# Side-chain changes in a nanobody against an Xcc1710-like protein

The target is an Xcc1710-like domain-containing protein from Aestuariivirga, and the binder is a nanobody. All structures and binding outcomes here are computed predictions, and none has been measured in an experiment.

Target sequence: MSHRGPILALPSGIYAWNIDPLALAPADFSMVITEKAEIDLFLIGMGPEMARPPKPVRAALEAAGIMYDPMATGHAVSTYNLLLEEKRRVAAALIAVDFAA

Starting nanobody: QVQLQESGGGSVQAGGSLTLSCAASGYTSSIFMMGWFRQAPGKENEGVAAILGDEGLRTYADSVKGRFTISRDNAKDTVYLRMNSLKPEDTAIYYCASKSTPGRNFEGYDYWGQGTQVTVSS

Structure prediction before any mutation:
């Protein structure tokens, strides 16, 4: 059931997201912040279940003025695709439902 | 090596619909994304839509958002492009392509199909 690991979907492309899912830090979101002018909503797939990102991450996103919404990863994928069909400018950062070894 | 085979092209009147298919074969486990590109006469090749293999995330060119839908049948390694509300400017040769690496949505595609003609008459 392993996936190809964490993924960052930005207006520019879909990238490998080189993070430690157990220790998210503000620097892990630097690419999102770089493209923030092109993003109306940033979805964060936190794994198999919804979880709140760590306080330092939340503070960095809020300071950058990014509208974000954490949720379970599967929900983030379906919400992302739905919003694209509605012509919304969305980005997503996705932690896999199980972590790669 | 990956081989890509398009089908489903043809002629339709403006406002009509058409669905393209792309069957992948060969070393398909190496595919990261599959996408559709098009080239109209006298114009450069442009990306239309692409889909991430495992997670099903999608991307679209602005000119086709809301009209075109990319989808995938994982059991058959087949990707589809459903084109609705077709306009004469959608007339082009449509190419299926695949890439093995992450990156920009419509860059770095390694393997290409032969193309299928779509003609939209007014």
């Amino acid at each position: 059931m392993s996936h190809r690991g964490p993924i960052l979907a930005l207006p520019s492309g879909i990238y490998a997201w080189n993070i430690d899912p157990l220790a998210l830090a503000p620097a892990d979101f630097s690419m999102v912040i770089t493209e923030k002018a092109e993003i109306d909503l940033f979805l964060i797939g936190m794994g198999p279940e919804m979880a709140r990102p760590p306080k330092p991450v939340r503070a960095a996103l809020e300071a950058a003025g990014i509208m974000y919404d954490p949720m379970a990863t599967g929900h983030a994928v379906s919400t992302y695709n739905l919003l694209l069909e509605e012509k919304r400018r969305v980005a997503a950062a996705l932690i896999a439902v199980d972590f790669a070894a | 090596q990956v081989q890509l085979q398009e089908s489903g092209g043809g002629s339709v009147q403006a406002g009509g619909s058409l669905t393209l298919s792309c069957a992948a074969s060969g070393y398909t486990s190496s595919i990261f994304m599959m996408g559709w590109f098009r080239q109209a006469p006298g114009k450069e090749n442009e990306g239309v839509a692409a889909i991430l293999g495992d997670e099903g995330l999608r991307t679209y060119a602005d000119s086709v958002k809301g009209r075109f839908t990319i989808s995938r049948d994982n059991a058959k390694d087949t990707v589809y492009l459903r084109m609705n509300s077709l306009k004469p400017e959608d007339t082009a040769i449509y190419y299926c392509a695949s890439k093995s690496t992450p990156g920009r949505n419509f860059e770095g595609y390694d393997y290409w199909g032969q193309g299928t003609q779509v003609t939209v008459s007014s």

Residues are numbered sequentially along each chain, not by an antibody scheme. In the starting model, the nanobody's F32 and M33 (CDR1) and L52 (CDR2) gather around I14 on a target strand. CDR2 also lies along a target helix through G56, L57 and R58, while CDR3 follows the target from P11 to Y15.

Each design makes substitutions in the nanobody and is compared with the parent, the best design up to that point.

## 1. I31V

I31 in CDR1 has no consistent contact with the target, and valine shortens it by one carbon. The design scores level with the parent and is not kept. V31 rests against the target's M1, with no evident benefit.

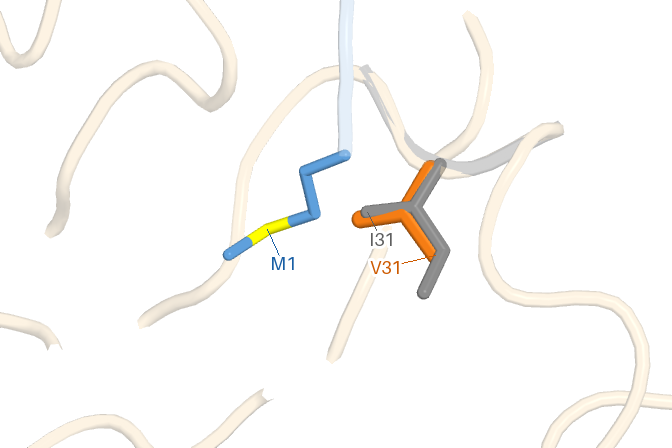
I31V near target M1, with the old side chain gray, the new one orange and target residues blue, as in all close-ups. Only one of the repeated predictions is pictured each time, with dashes for its possible hydrogen bonds; the text goes by what most predictions agree on, which may be fewer bonds.

## 2. L57T

L57 in CDR2 nestles among the target's I14, V77, Y80 and L94. Putting threonine there is computed to be strongly unfavorable, and no reliable binding pose emerges. A small, polar side chain probably leaves this hydrophobic pocket underfilled.

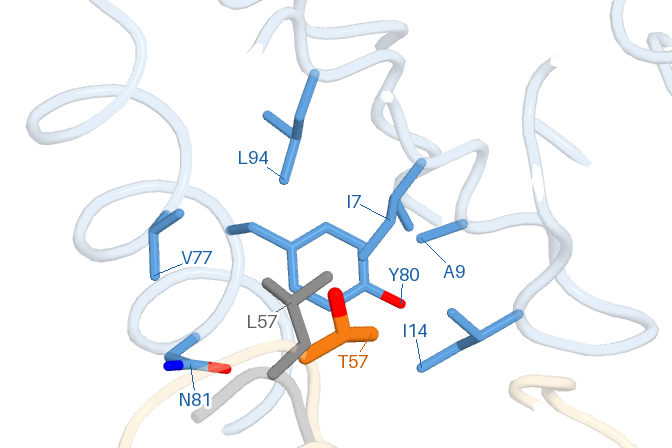
L57T overlaid on the parent's pose, among target I14, V77, Y80 and L94.

## 3. G53D

G53 in CDR2 makes no steady contact. The aspartate design scores above the parent and replaces it. D53 only grazes the target's R4, while the nanobody's K65 gains contact with target K87. A negative charge near arginine may help, but so light a contact is a weak explanation.

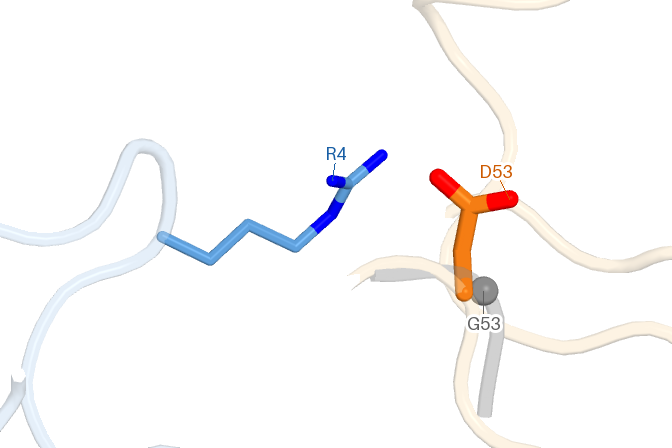
G53D beside target R4.

## 4. D54F/N105P

D54 in CDR2 forms a salt bridge with target R4. N105 in CDR3 hydrogen-bonds to the backbone of target P11 and pairs backbone to backbone with S12. The design scores far below the parent, and its placement is uncertain. Phenylalanine removes a charge and proline removes a backbone NH, so either could be responsible.

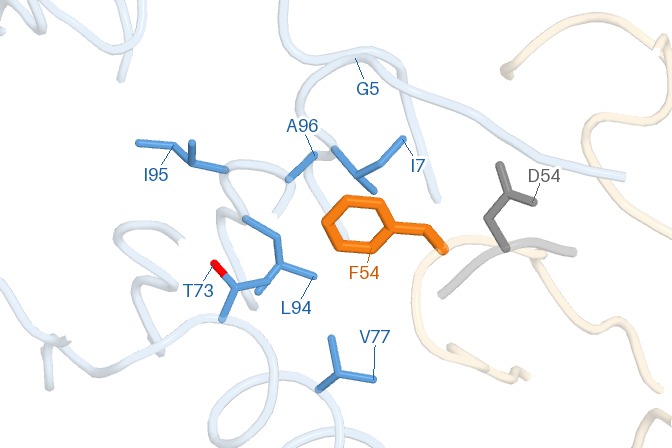
D54F with target G5, I7, T73 and V77.

## 5. R58W/N105R

R58 in CDR2 lies against target N81, bonds to it through the backbone and forms a salt bridge with E85. N105 holds the target's P11–S12 loop. Enlarging both is computed to be highly unfavorable, leaving no dependable pose. Lost charge pairing at 58 and crowding at 105 are both plausible causes.

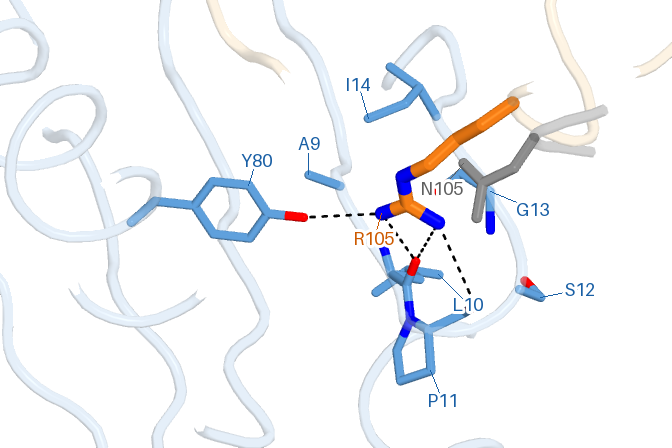
N105R beside target P11, S12, G13 and Y80.

## 6. N105P

Proline now replaces N105, the partner of target P11 and S12, on its own. The design falls far below the parent and cannot be placed with confidence. This substitution would therefore suffice to explain design 4. Proline lacks both a side-chain amide and a backbone NH, so it probably cannot maintain the hydrogen bonds to this loop.

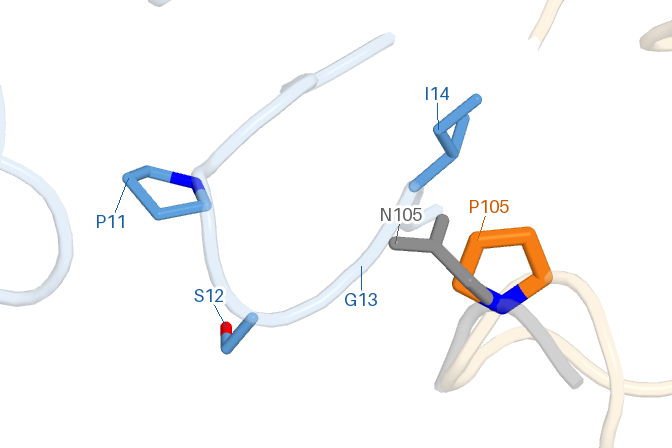
N105P beside target P11 through I14.

## 7. R58K

Lysine keeps the positive charge of R58, which contacts N81 and E85 on the target helix. The substitution is computed to be strongly favorable, and this design becomes the parent.

K58 retains the same interactions. The framework residue Y60 now leans on target E85 and hydrogen-bonds to it, while L57 loses contact with target I14 and P102 with A16. The slimmer lysine may let the nanobody settle better against the helix.

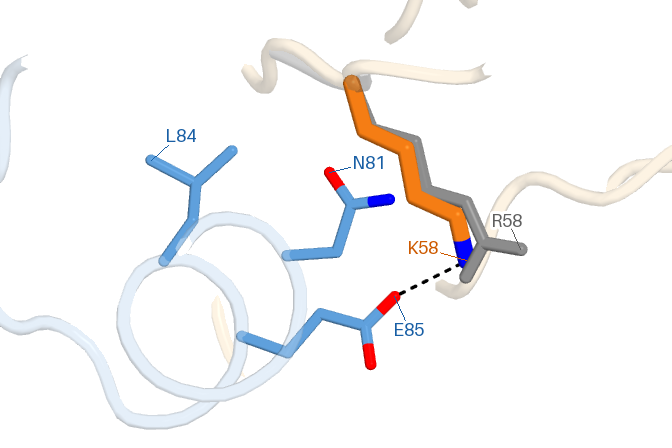
R58K facing target N81, L84 and E85.

## 8. I31L/K58Y

In this parent, I31 makes a backbone hydrogen bond to target R4, and K58 engages N81 and E85. The design scores well below the parent. L31 keeps its bond and Y58 keeps the N81 contacts, but the salt bridge to E85 disappears. That loss is the likelier cause, although neither substitution is tested alone.

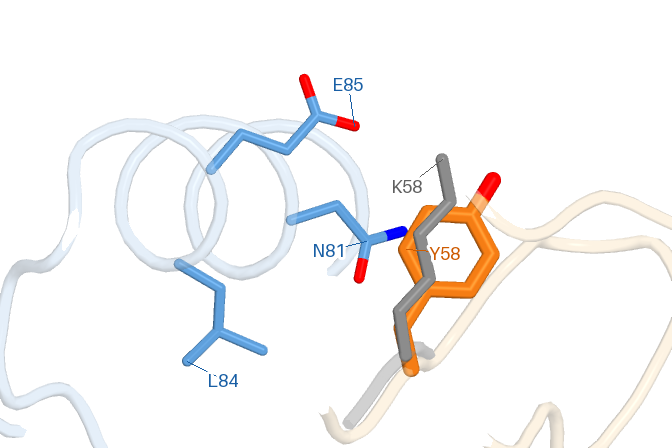
K58Y facing target N81, L84 and E85.

## 9. D54P/R104P

D54 touches target S2 and pairs with R4, whereas R104 in CDR3 only brushes S12, G13 and Y15. The two prolines are computed to be unfavorable.

P54 contacts target H3 and F99 instead, and P104 stays peripheral. Elsewhere, N105 loses its bond to target P11, Y60 its packing on E85 and K65 its contact with K87. Stiffening either loop may shift the nanobody.

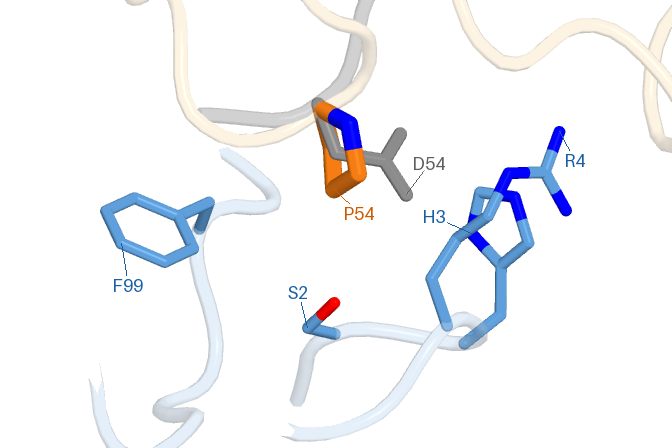
D54P among target S2, H3, R4 and F99.

## 10. L57W

L57 sits against the target's V77, Y80 and L94. With tryptophan, the design scores far below the parent and has no trustworthy pose. The indole ring is probably too large. Together with L57T, this suggests a pocket that selects for size as well as hydrophobicity.

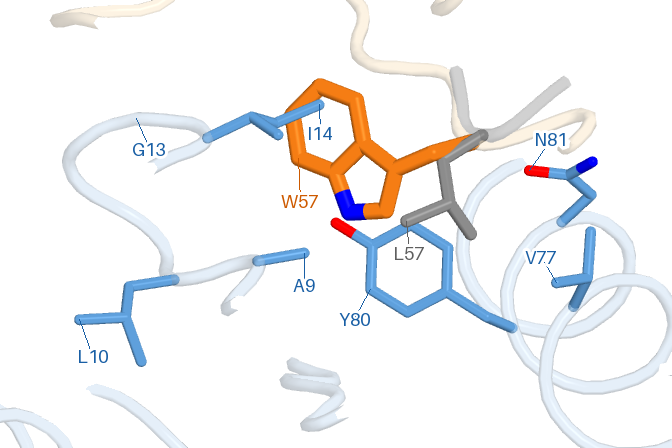
L57W overlaid on the parent's pose, near target I14, V77 and Y80.

## 11. G56T/N105Q

G56 in CDR2 bonds through its backbone to target N81, while N105 bonds to P11 and S12 and rests against the latter. The pair of substitutions is computed to be very unfavorable, and the docking becomes uncertain. Threonine may crowd the helix, or glutamine may carry the amide too far out. This design cannot separate the two effects.

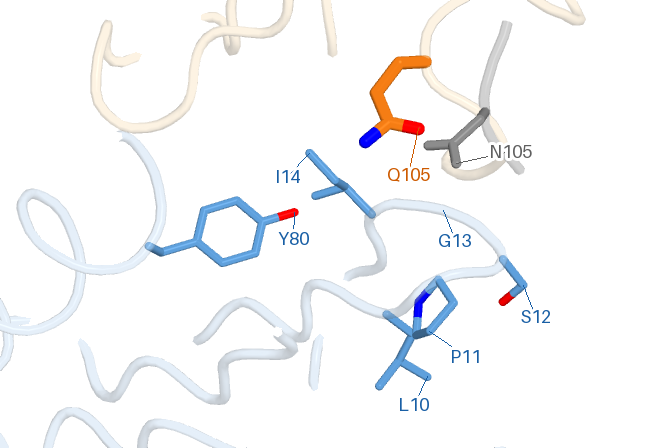
N105Q beside target P11, S12, G13 and Y80.

## 12. D54F/E55I

D54 contacts target S2 and R4, and its neighbor E55 lies against F99. Making both hydrophobic scores above the parent, and both substitutions are carried forward.

F54 trades the salt bridge for packing against R4 and F99, and I55 touches V77 and F99. The nanobody's S29 and I31 gain backbone bonds to target S2, and P102 reaches H3, while F32 and L52 leave I7. Covering nonpolar surface probably outweighs the lost charge pair, though the credit is shared. D54F, also present in design 4, is evidently acceptable in this setting.

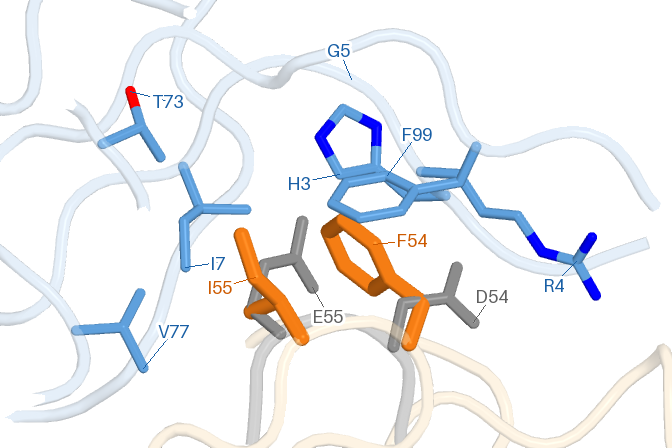
D54F/E55I with target R4, V77 and F99.

## 13. G56I/L57Y

G56 bonds to target N81, and L57 occupies the pocket formed by V77, Y80 and L94. Bulkier residues at both sites score far below the parent, with no settled pose. Tyrosine may overfill the pocket, as tryptophan seemed to, and isoleucine may not fit where glycine approaches the helix.

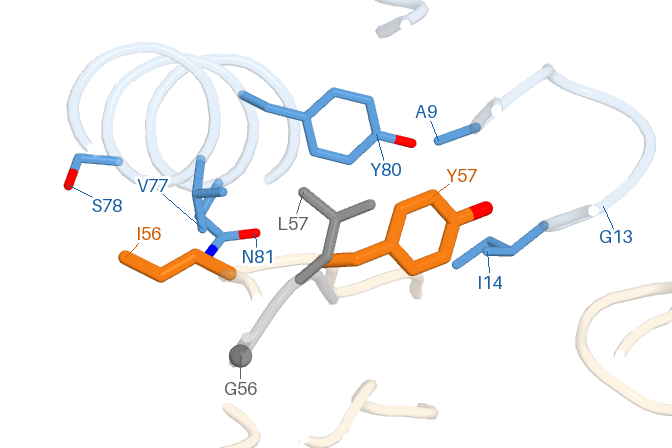
G56I/L57Y overlaid on the parent's pose, near target V77, Y80 and N81.

## 14. L57I/G103L

Here the pocket residue L57 changes along with G103 of CDR3, which pairs backbone to backbone with target I14. The combination is computed to be strongly unfavorable.

I57 keeps the pocket contacts and adds I14, but L103 loses the backbone bond and only skims I14. F32 and M33 also leave I14, and S29 loses its bond to target R4. New contacts from F32 and L52 to I7, and from N105 to I14, do not compensate. A bulky residue at 103 plausibly disrupts the strand pairing, though isoleucine's branching may also matter.

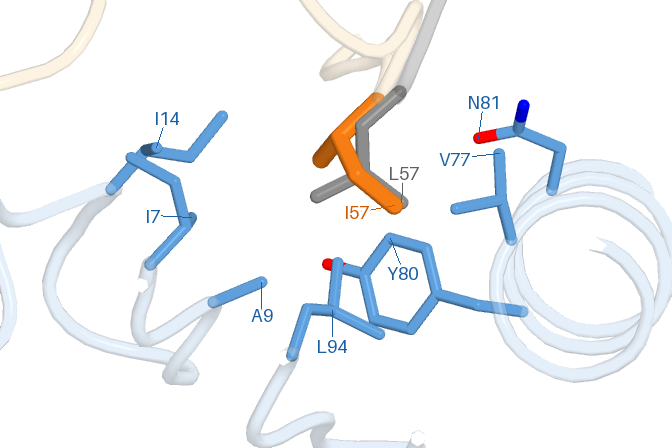
L57I among target I14, V77, Y80 and L94.

## 15. G103S

Serine adds a small side chain to G103, the backbone partner of target I14. The result is computed to be neutral, so the parent stays. S103 preserves the hydrogen bond, and N105 gains contact with target G13. This position appears to accept a small residue that leaves the pairing intact.

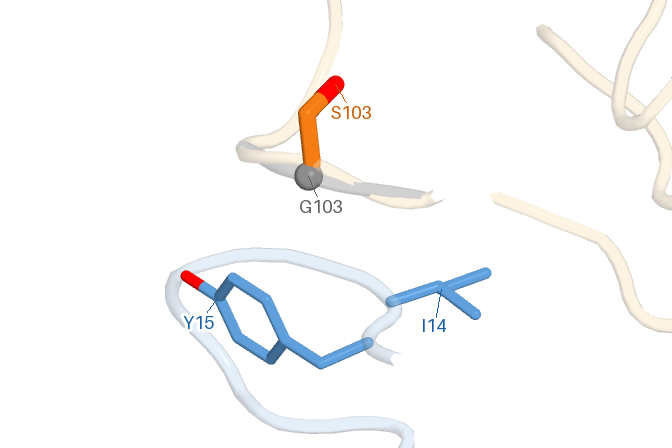
G103S beside target I14 and Y15.

## 16. P102I

P102 in CDR3 rests against the target's H3, Y15 and A16. Isoleucine scores far below the parent. I102 keeps Y15 and A16 but exchanges H3 for I14, and I55 gains target V97. Meanwhile, S29 and I31 lose their backbone bonds to the target's N-terminal segment. The compact proline ring may help hold that segment where CDR1 can reach it.

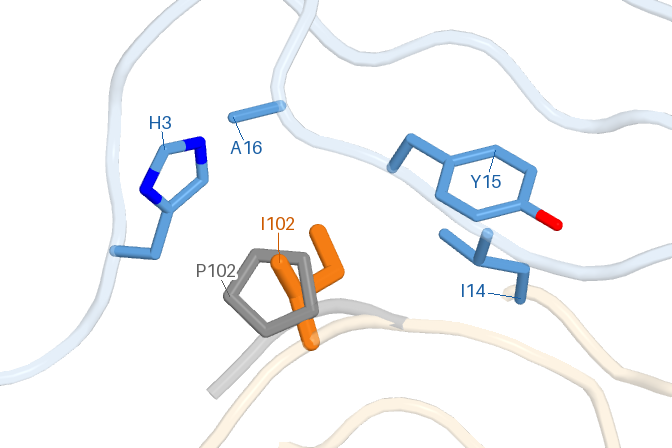
P102I with target H3, I14, Y15 and A16.

## 17. K58R

This substitution restores the original arginine in place of K58, which contacts target N81 and E85. It is computed to be unfavorable. Arginine makes the same interactions, salt bridge included, so the contacts do not explain the difference. The preference for lysine nonetheless agrees with design 7, now in a different background.

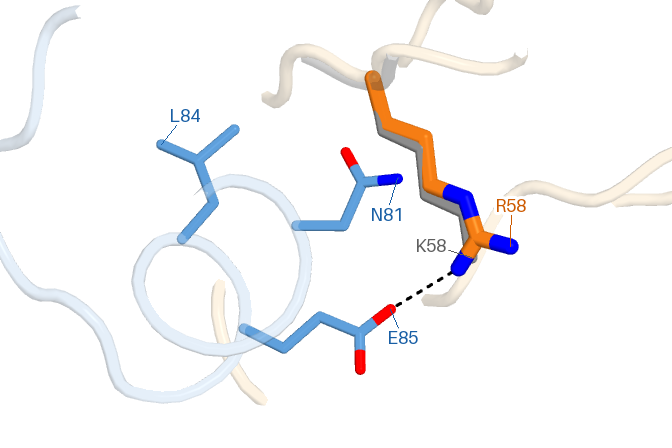
K58R facing target N81, L84 and E85.

## 18. K58H

Histidine is shorter than K58, the partner of target N81 and E85, and is mostly uncharged at neutral pH. The design scores far below the parent. H58 holds on to N81 but forms no salt bridge, while F32 gains target S2, and F54 and I55 gain V97. As with tyrosine, the missing charge pair with E85 is the probable cost.

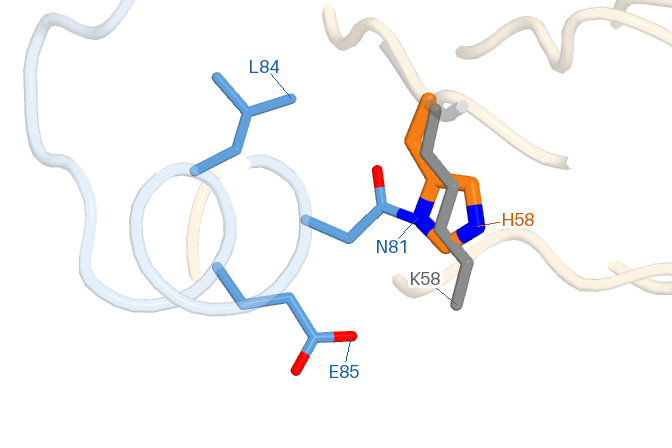
K58H facing target N81, L84 and E85.

## What the predictions favor against this target

The best design is number 12, which carries G53D, D54F, E55I and R58K. It scores far above the starting nanobody and has a confidently predicted interface.

Final nanobody: QVQLQESGGGSVQAGGSLTLSCAASGYTSSIFMMGWFRQAPGKENEGVAAILDFIGLKTYADSVKGRFTISRDNAKDTVYLRMNSLKPEDTAIYYCASKSTPGRNFEGYDYWGQGTQVTVSS

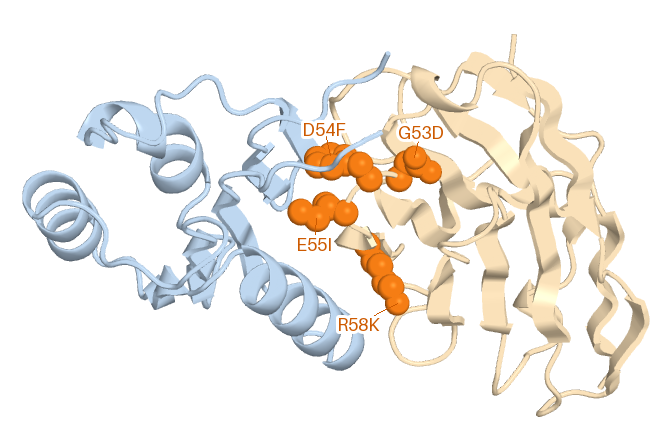
The final complex, with the target pale blue, the nanobody pale orange and side chains that differ from the start shown as orange spheres.

Along the target helix, the predictions favor leucine at nanobody position 57, fitted against V77, Y80 and L94. They favor a positive charge at 58 to meet E85, with lysine ahead of arginine and Y60 alongside. Hydrophobic residues at 54 and 55, tested as a pair, suit the surface around target F99, and aspartate is preferred to glycine at 53. Glycine at 56 remains the cautious choice, although it is only ever replaced together with another residue.

Along the target's P11–A16 stretch, the models favor preserving backbone hydrogen bonds, with glycine or serine at nanobody position 103 and asparagine at 105. F32 and M33 cover target I14, while P102 contacts both the strand and H3, near where CDR1 bonds to the N-terminal segment.

The substitutions to avoid, by these predictions, are a small polar or large aromatic residue at 57, an uncharged ring at 58, isoleucine at 102, proline at 105 and probably bulk at 103. Added hydrophobic contact appears worthwhile only when the pocket fit, the E85 salt bridge and the backbone pairing all survive.